# Mutations in a minibinder against a DnaD domain protein

The binder covered a surface of a DnaD domain protein from Mycoplasmatota formed by a helix, the strand that follows it and nearby loops. This surface mixed exposed hydrophobic side chains with acidic and basic ones, and the 74-residue minibinder met it with two helices. All structures and outcomes described here were computed, so statements about binding are predictions with no measured affinities behind them.

Target sequence, possibly one domain of the protein: MNNYGKLIKANLISFNTALLTNYKKLGLDEIDAIIILHLYHQKRDRDDFLSIRSLRLKMTIDQKRLSERIFKLVEQGFIDLFIEDGKKEQFSLNPTIEKLGLCFEENDEVDEQQERKELVQRIVEYTETSYQKTLSPTDLEIINGWVDEGYSYEQMTNAIFDSLKAKKMHLRYADAILISRNQKRNEVPVDPSIKEMLEQVYVKRR

Starting binder: SRELRKQLYRYRGRLSFGRALRADLMDMLANDGSLSDDDRQFIRDYIRRVDRFIARAIRMIAELEEQIREAAAS

Computed backbone of the complex, before any changes:
């Protein structure tokens, strides 16, 4: 069970909200979701016995269809049934909670991709405004590389601004500035003559 | 072996549920005069699915009990 599943189980994330938001992704329909919600509510009231008759009193679905849906949910691994030594039959929604936790993990990955895309767009807009030109595919590769290295918006825009001050309105020059500043922060200071040499080599290759 | 016991407990639960469900379905066939021919055929097909589910649970219990005995002996 992932961390999101553990939070759902601990009631730090709403089970009801998690299920209602994600049940379609799990291959469930509204009837399935309502069955699971009733069972969750029942388990909160410390009744761990799965009773088709009791559920039917809470729903409009006929007993035949309800019975088939519960069997499907057990068979497909949304509801665990178990009997421990010396104990009565019990049910668990842990399999559903595990599946919901994976849905939350997927959503975080989507959100991270959106945040990255927005950062790239902000840098593109700043650069195009600053240089007064449309960026090439090569320029976009440079910006994507900066974002993948983890540079902040401020680090990137400062490097672009300093390229403007030097009257070098291209990203290859800003890239050399940005790399040089990262080396100074994280390593032994680089000799200024070495820095100049690196800038010359970088510019000549492009 | 803690994982084997958890699985054993789950298949015991599945078996109990499957047997209760099968009994209810058989009772419907015997005693519900309002069922159409299509409903009766649906219930018979459903009992066949439940019987396969029960058979799997019985097999898994036997296999898990043997594995638990083997683990306790080593």

Each variant was made from the best design so far and compared with it. Residues belong to the binder unless identified as the target's.

1. The first mutation, F17I, replaced a helix 1 phenylalanine that lay against target I70, F71 and L81. It was computed to be favorable and was carried forward. Isoleucine kept the same partners, while Y9 and R10 gained contact with target F82, and D39 and F42 lost their contacts with target K64. The smaller side chain may have let the binder settle differently in this context.

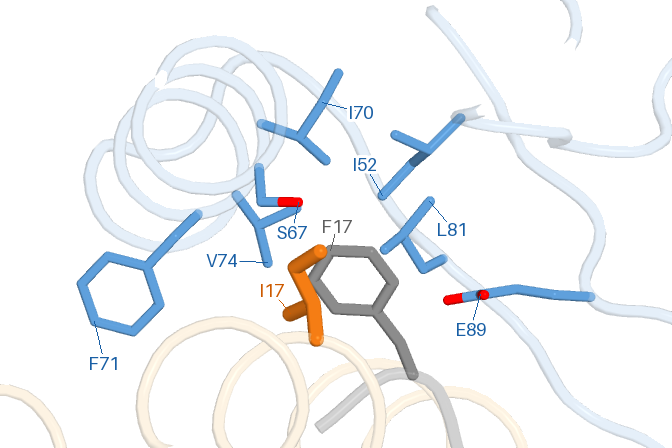
F17I near target I70, F71 and L81, with the old side chain gray, the new one orange and target residues blue. These views use one predicted model apiece and draw its polar contacts as dashes; the text goes by what most predictions agree on, which may be fewer bonds.

2. I17F+Q67M restored the phenylalanine against target I70, F71 and L81 and changed a helix 2 glutamine that had no lasting contact. Computed binding went down, and I17 stayed. M67 made no lasting contact either, and the packing on target F82 disappeared. This resembled a reversal of variant 1, although Q67M may have contributed.

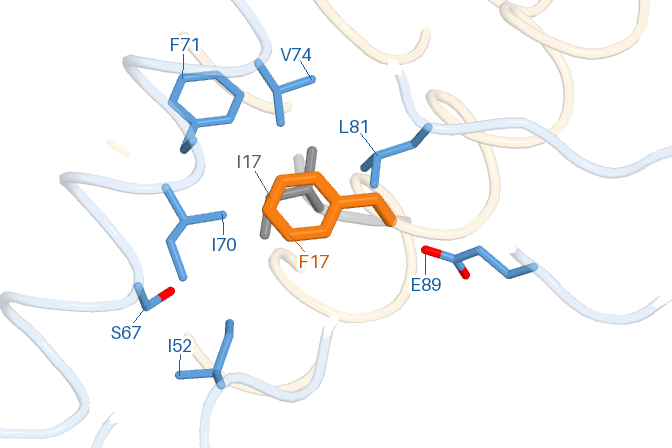
I17F beside target I70, F71 and L81.

3. F53M changed a helix 2 ring that rested on target F71 and E75. It was expected to hurt greatly, and no reliable binding pose was found. Flexible methionine probably could not replace the flat aromatic surface presented to target F71.

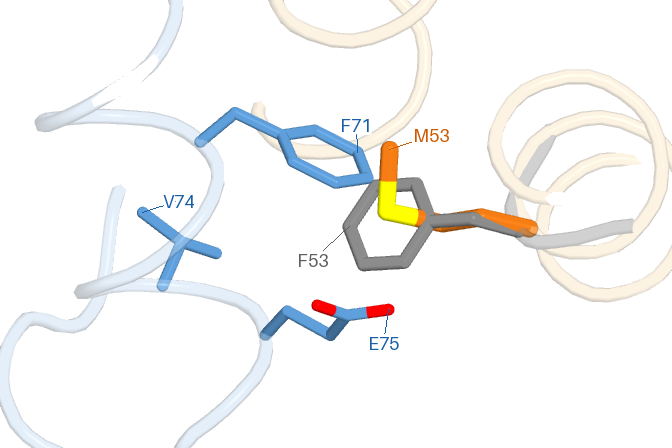
F53M with target F71, V74 and E75.

4. In Y46S+R49T, the helix 2 tyrosine had touched and hydrogen-bonded to target E68, and the arginine had formed a salt bridge with target E75. The pair was computed to be strongly unfavorable, leaving the binder without a dependable placement. Both replacements were short and uncharged, so lost packing, lost charge or both could have been responsible.

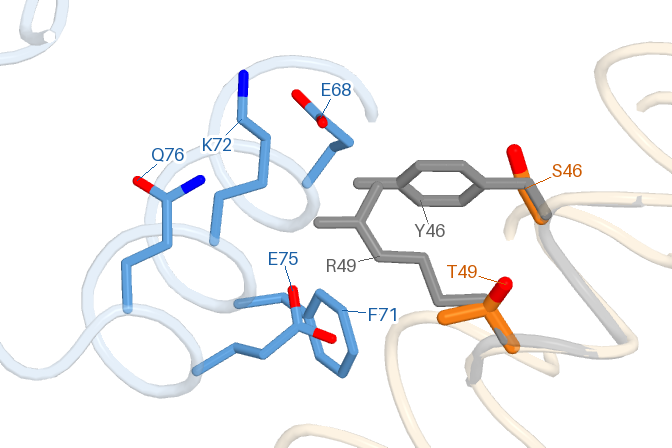
Y46S+R49T facing target E68, F71 and E75.

5. R49K alone altered the partner of target E75 while preserving its positive charge. Computed binding fell sharply, and the complex could not be modelled with confidence. Charge alone was apparently insufficient, perhaps because lysine lacks the reach and multiple hydrogen-bond donors of arginine's guanidinium group.

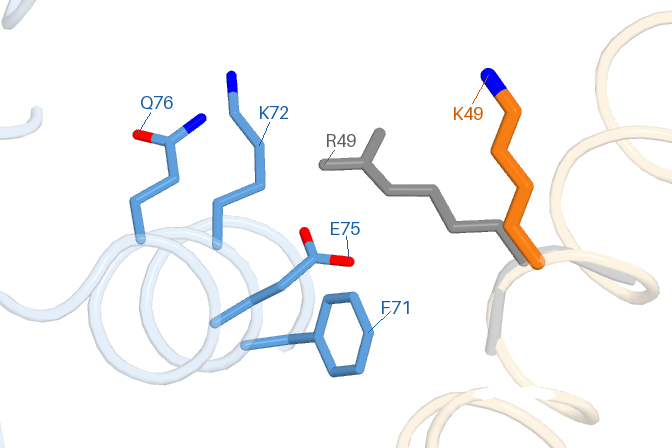
R49K near target F71, K72 and E75.

6. R10E+F53M changed a helix 1 arginine that paired with target D80 and touched target F82, together with the ring on target F71 and E75. The combination was expected to hurt severely and gave no trustworthy pose. Glutamate might be repelled by target D80, but F53M had caused a large predicted loss by itself, so the cost of R10E remained unknown.

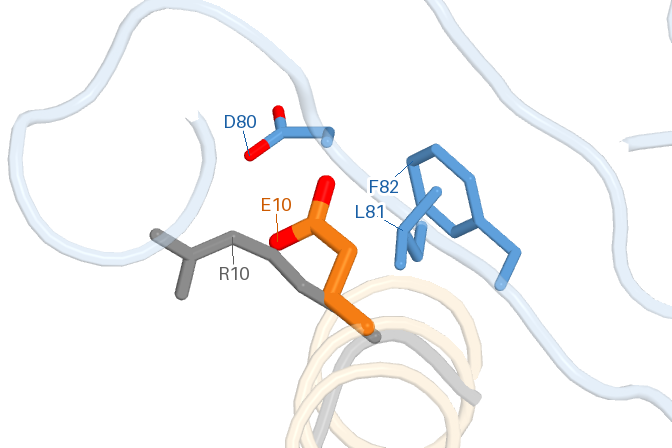
R10E beside target D80, L81 and F82.

7. R14W+D24W placed two tryptophans on helix 1. R14 had touched target V74 and hydrogen-bonded to its backbone, while D24 lay against target K64. Computed binding dropped steeply, and the binder's position became uncertain. Loss of the hydrogen bond or crowding by either ring was a plausible cause.

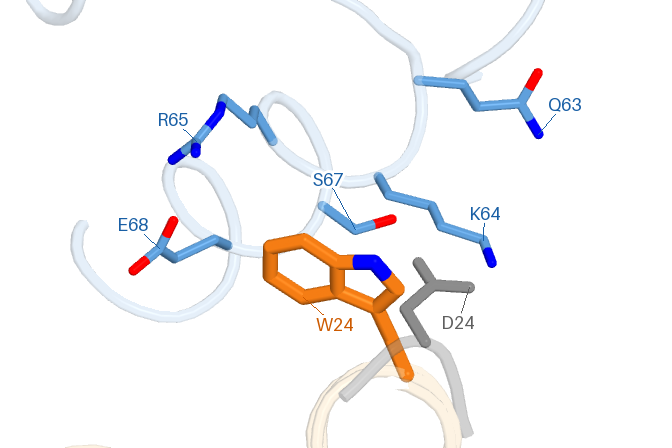
D24W near target Q63, K64 and S67.

8. K6E+G18A affected a helix 1 lysine resting on target F82 and a glycine that only grazed target F71. This variant was computed to be highly unfavorable, with no reliable complex. The new negative charge may have suited the acidic surroundings poorly, or alanine may have lacked room, but the two effects were not separated.

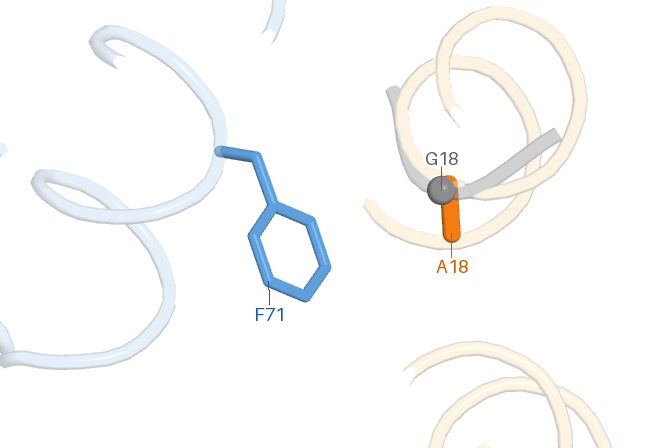
G18A next to target F71.

9. I43V+Y46L shortened two helix 2 side chains. I43 had no persistent contact, whereas Y46 touched and hydrogen-bonded to target E68. Computed binding went up substantially, and this became the best design so far. V43 now met target K64, and L46 lay against target S67 and E68. On helix 1, Y9 and S16 gained hydrogen bonds to target D85 and E89 respectively, although packing on target F82 was lost. The smaller residues may together have allowed a better seating of both helices.

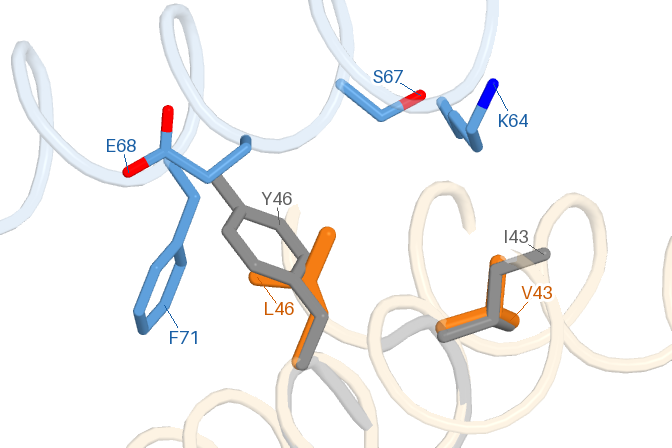
I43V+Y46L with target K64, S67, E68 and F71.

10. R49K+E66Q was tried in this new background, where R49 formed salt bridges with target E68 and E75 and leaned on target F71. E66, also on helix 2, had no lasting contact. The variant was expected to hurt badly and could not be placed confidently. As in variant 5, losing arginine was the likelier cause.

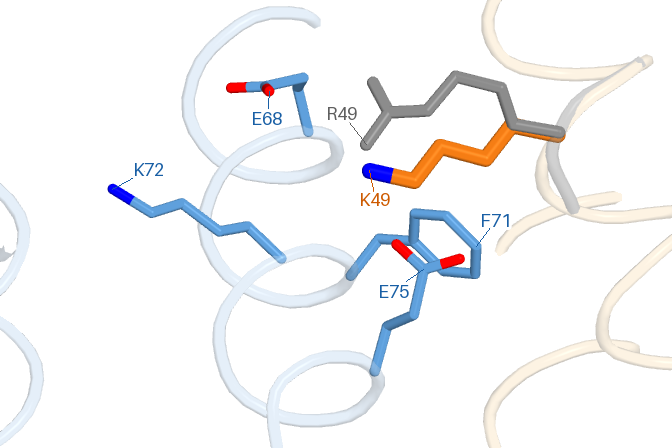
R49K among target E68, F71, K72 and E75.

11. R49K was next made alone, changing only the side chain that met target E68, F71 and E75. It was computed to be very unfavorable, again without a dependable pose. E66Q was therefore not needed for the preceding loss, and lysine seemed unable to span the two target glutamates as arginine did.

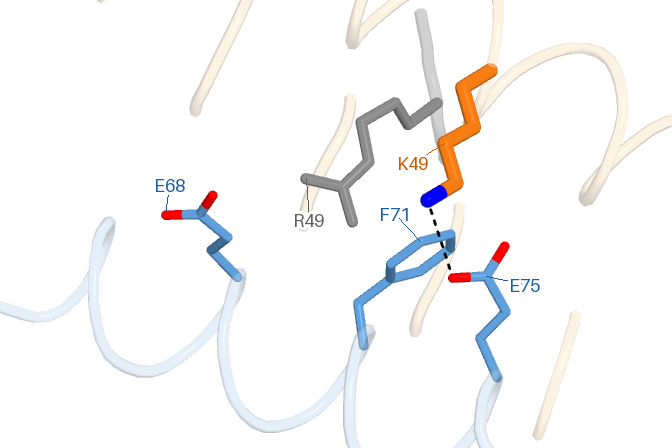
R49K with target E68, F71 and E75.

12. G13L+L25M altered two marginal contacts on helix 1, G13 near target L81, F82 and I83, and L25 near target S67. Computed binding went down markedly, and no convincing pose emerged. Leucine may have obstructed a close approach that glycine permitted, although L25M could not be excluded.

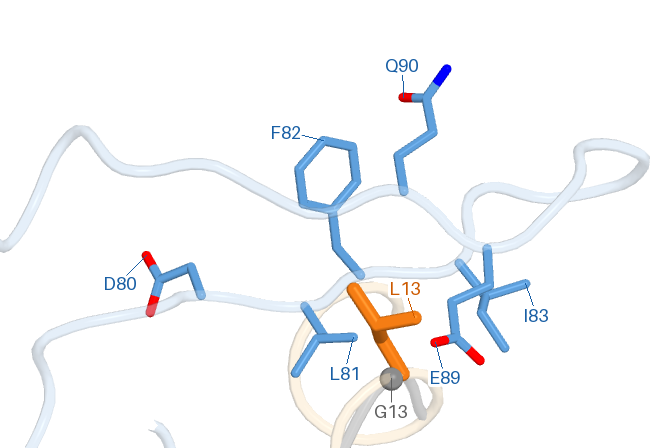
G13L near target L81, F82 and I83.

13. S34T+R49K combined a change at a loop serine lacking regular target contact with replacement of the arginine on target E68, F71 and E75. A large drop in binding was computed, and the pose was unresolved. R49K sufficed to explain this, so little was learned about S34T.

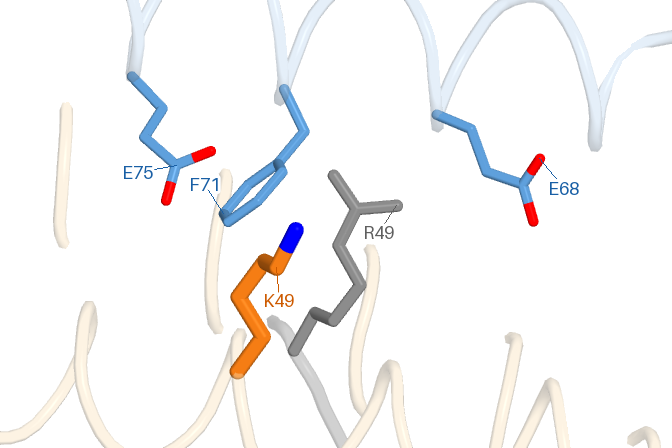
R49K opposite target E68, F71 and E75.

14. I17V+F53L trimmed the isoleucine on target L81 and the phenylalanine on target F71, V74 and E75. The pair was expected to hurt considerably and yielded no reliable placement. Reduced hydrophobic packing was a likely reason. The loss of the ring echoed F53M, but neither mutation was isolated.

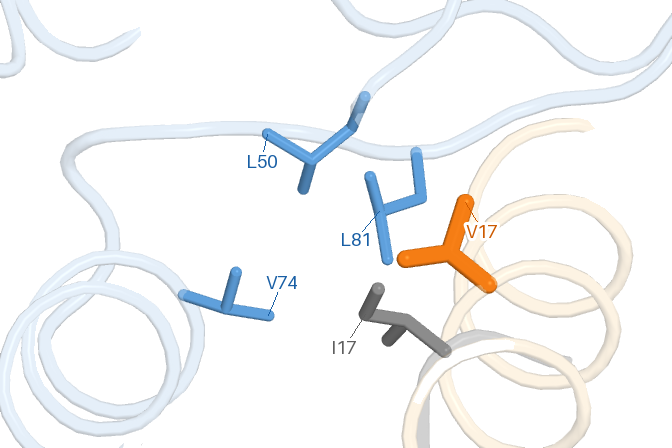
I17V near target L50, V74 and L81.

15. I17E+D24H changed the isoleucine on target L81 and an aspartate that just brushed target I52 and Q63. The result was computed to be strongly unfavorable, with the binder's position in doubt. Burying a carboxylate among hydrophobic residues was probably costly, while the role of D24H was unclear.

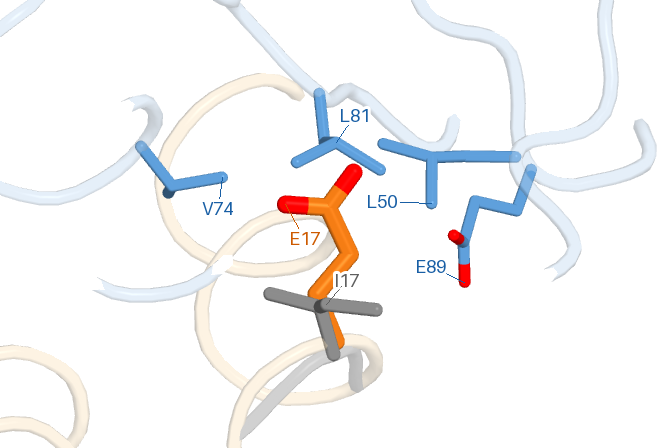
I17E with target L50, V74, L81 and E89.

16. Y9N+R49E replaced a helix 1 tyrosine that lay along target I83, E84 and D85, with a hydrogen bond to D85 and a backbone one to I83. It also reversed the charge of the residue meeting target E68, F71 and E75. Computed binding fell far, and no credible pose remained. E49 was probably repelled by the target glutamates, and the smaller N9 may also have surrendered packing.

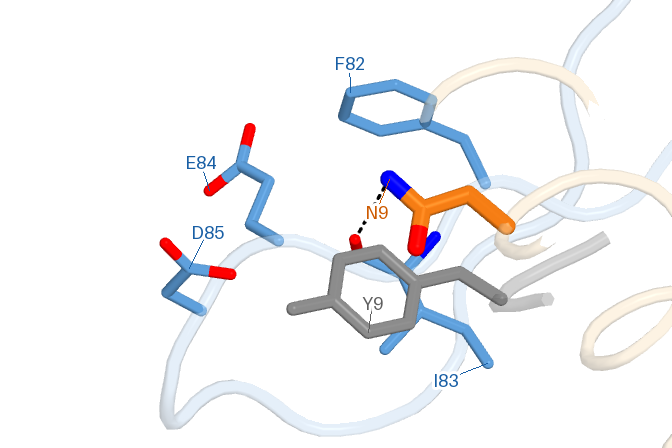
Y9N alongside target I83, E84 and D85.

17. F53W enlarged the ring lying on target F71, V74 and E75. It was expected to hurt greatly. Tryptophan kept these partners, and I17 gained contact with target I70 and F71, but Y9 lost target D85 and R14 lost its hydrogen bond to the backbone of target V74. The extra bulk may have shifted the binder, suggesting that size and shape mattered here as well as aromaticity.

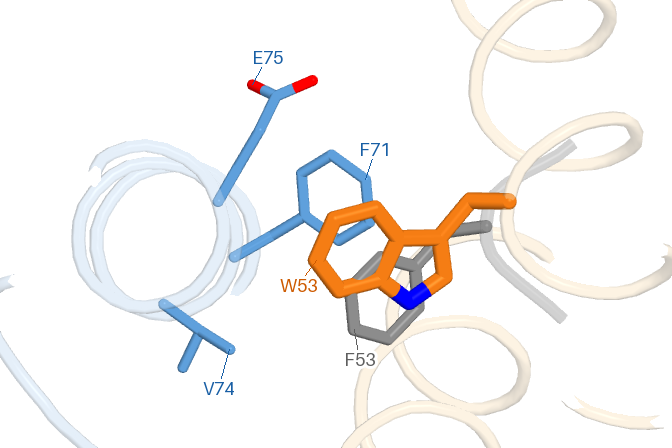
F53W against target F71, V74 and E75.

18. I17F+A62P changed the isoleucine that touched target L81 and a helix 2 alanine with no lasting contact. The pair was computed to be favorable and was retained. F17 reached target L50, I70, V74 and L81, while F42 gained target R65 and L46 gained target F71. L21 and F53 lost some packing, and P62 stayed off the target. In contrast to variants 1 and 2, phenylalanine may have fitted better once I43V+Y46L was present. Proline, which tends to disrupt helices, could also have contributed, in a way the contacts did not reveal.

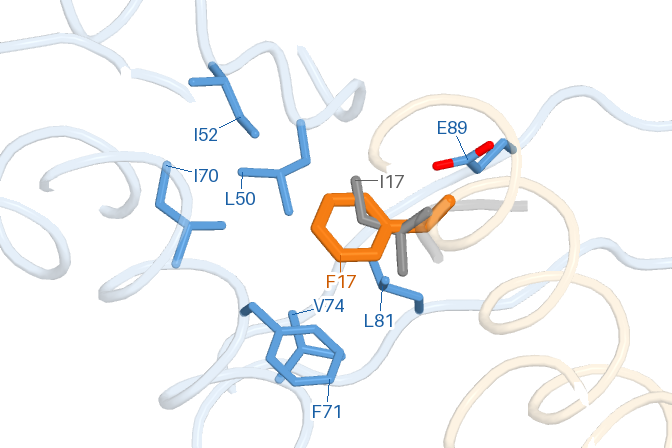
I17F among target L50, I70, V74 and L81.

Variant 18 was the best design overall. It differed from the start by I43V+Y46L+A62P, had a confidently modelled interface and was predicted to bind much better.

Final binder: SRELRKQLYRYRGRLSFGRALRADLMDMLANDGSLSDDDRQFVRDLIRRVDRFIARAIRMIPELEEQIREAAAS

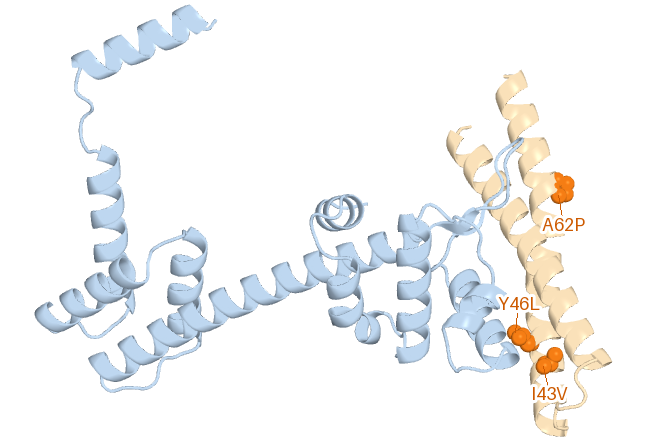
The final complex, with the target pale blue, the binder pale orange and side chains that differ from the start as orange spheres.

The predictions favored a binder that covered the hydrophobic patch around target F71, V74 and L81 and paired with the charges at its edge. The clearest preferences were for phenylalanine at binder position 53, over methionine or tryptophan, and for arginine at 49, between target E68 and E75, where even lysine was strongly disfavored. Position 17 suited a sizeable hydrophobic residue, isoleucine or phenylalanine depending on context. The compact V43 and L46 were favored as a pair against the target helix.

Along the target strand and loop, the final model used Y9 at target I83 and D85, R10 at target D80, R12 at target D85 and S16 at target E89, while R14 bonded to the backbone of target V74. None of these was tested alone. The predictions also argued against acidic residues at 10, 17 or 49, larger residues in place of G13 or G18, and tryptophan at 14 or 24, although these cautions rested on paired mutations and were less certain.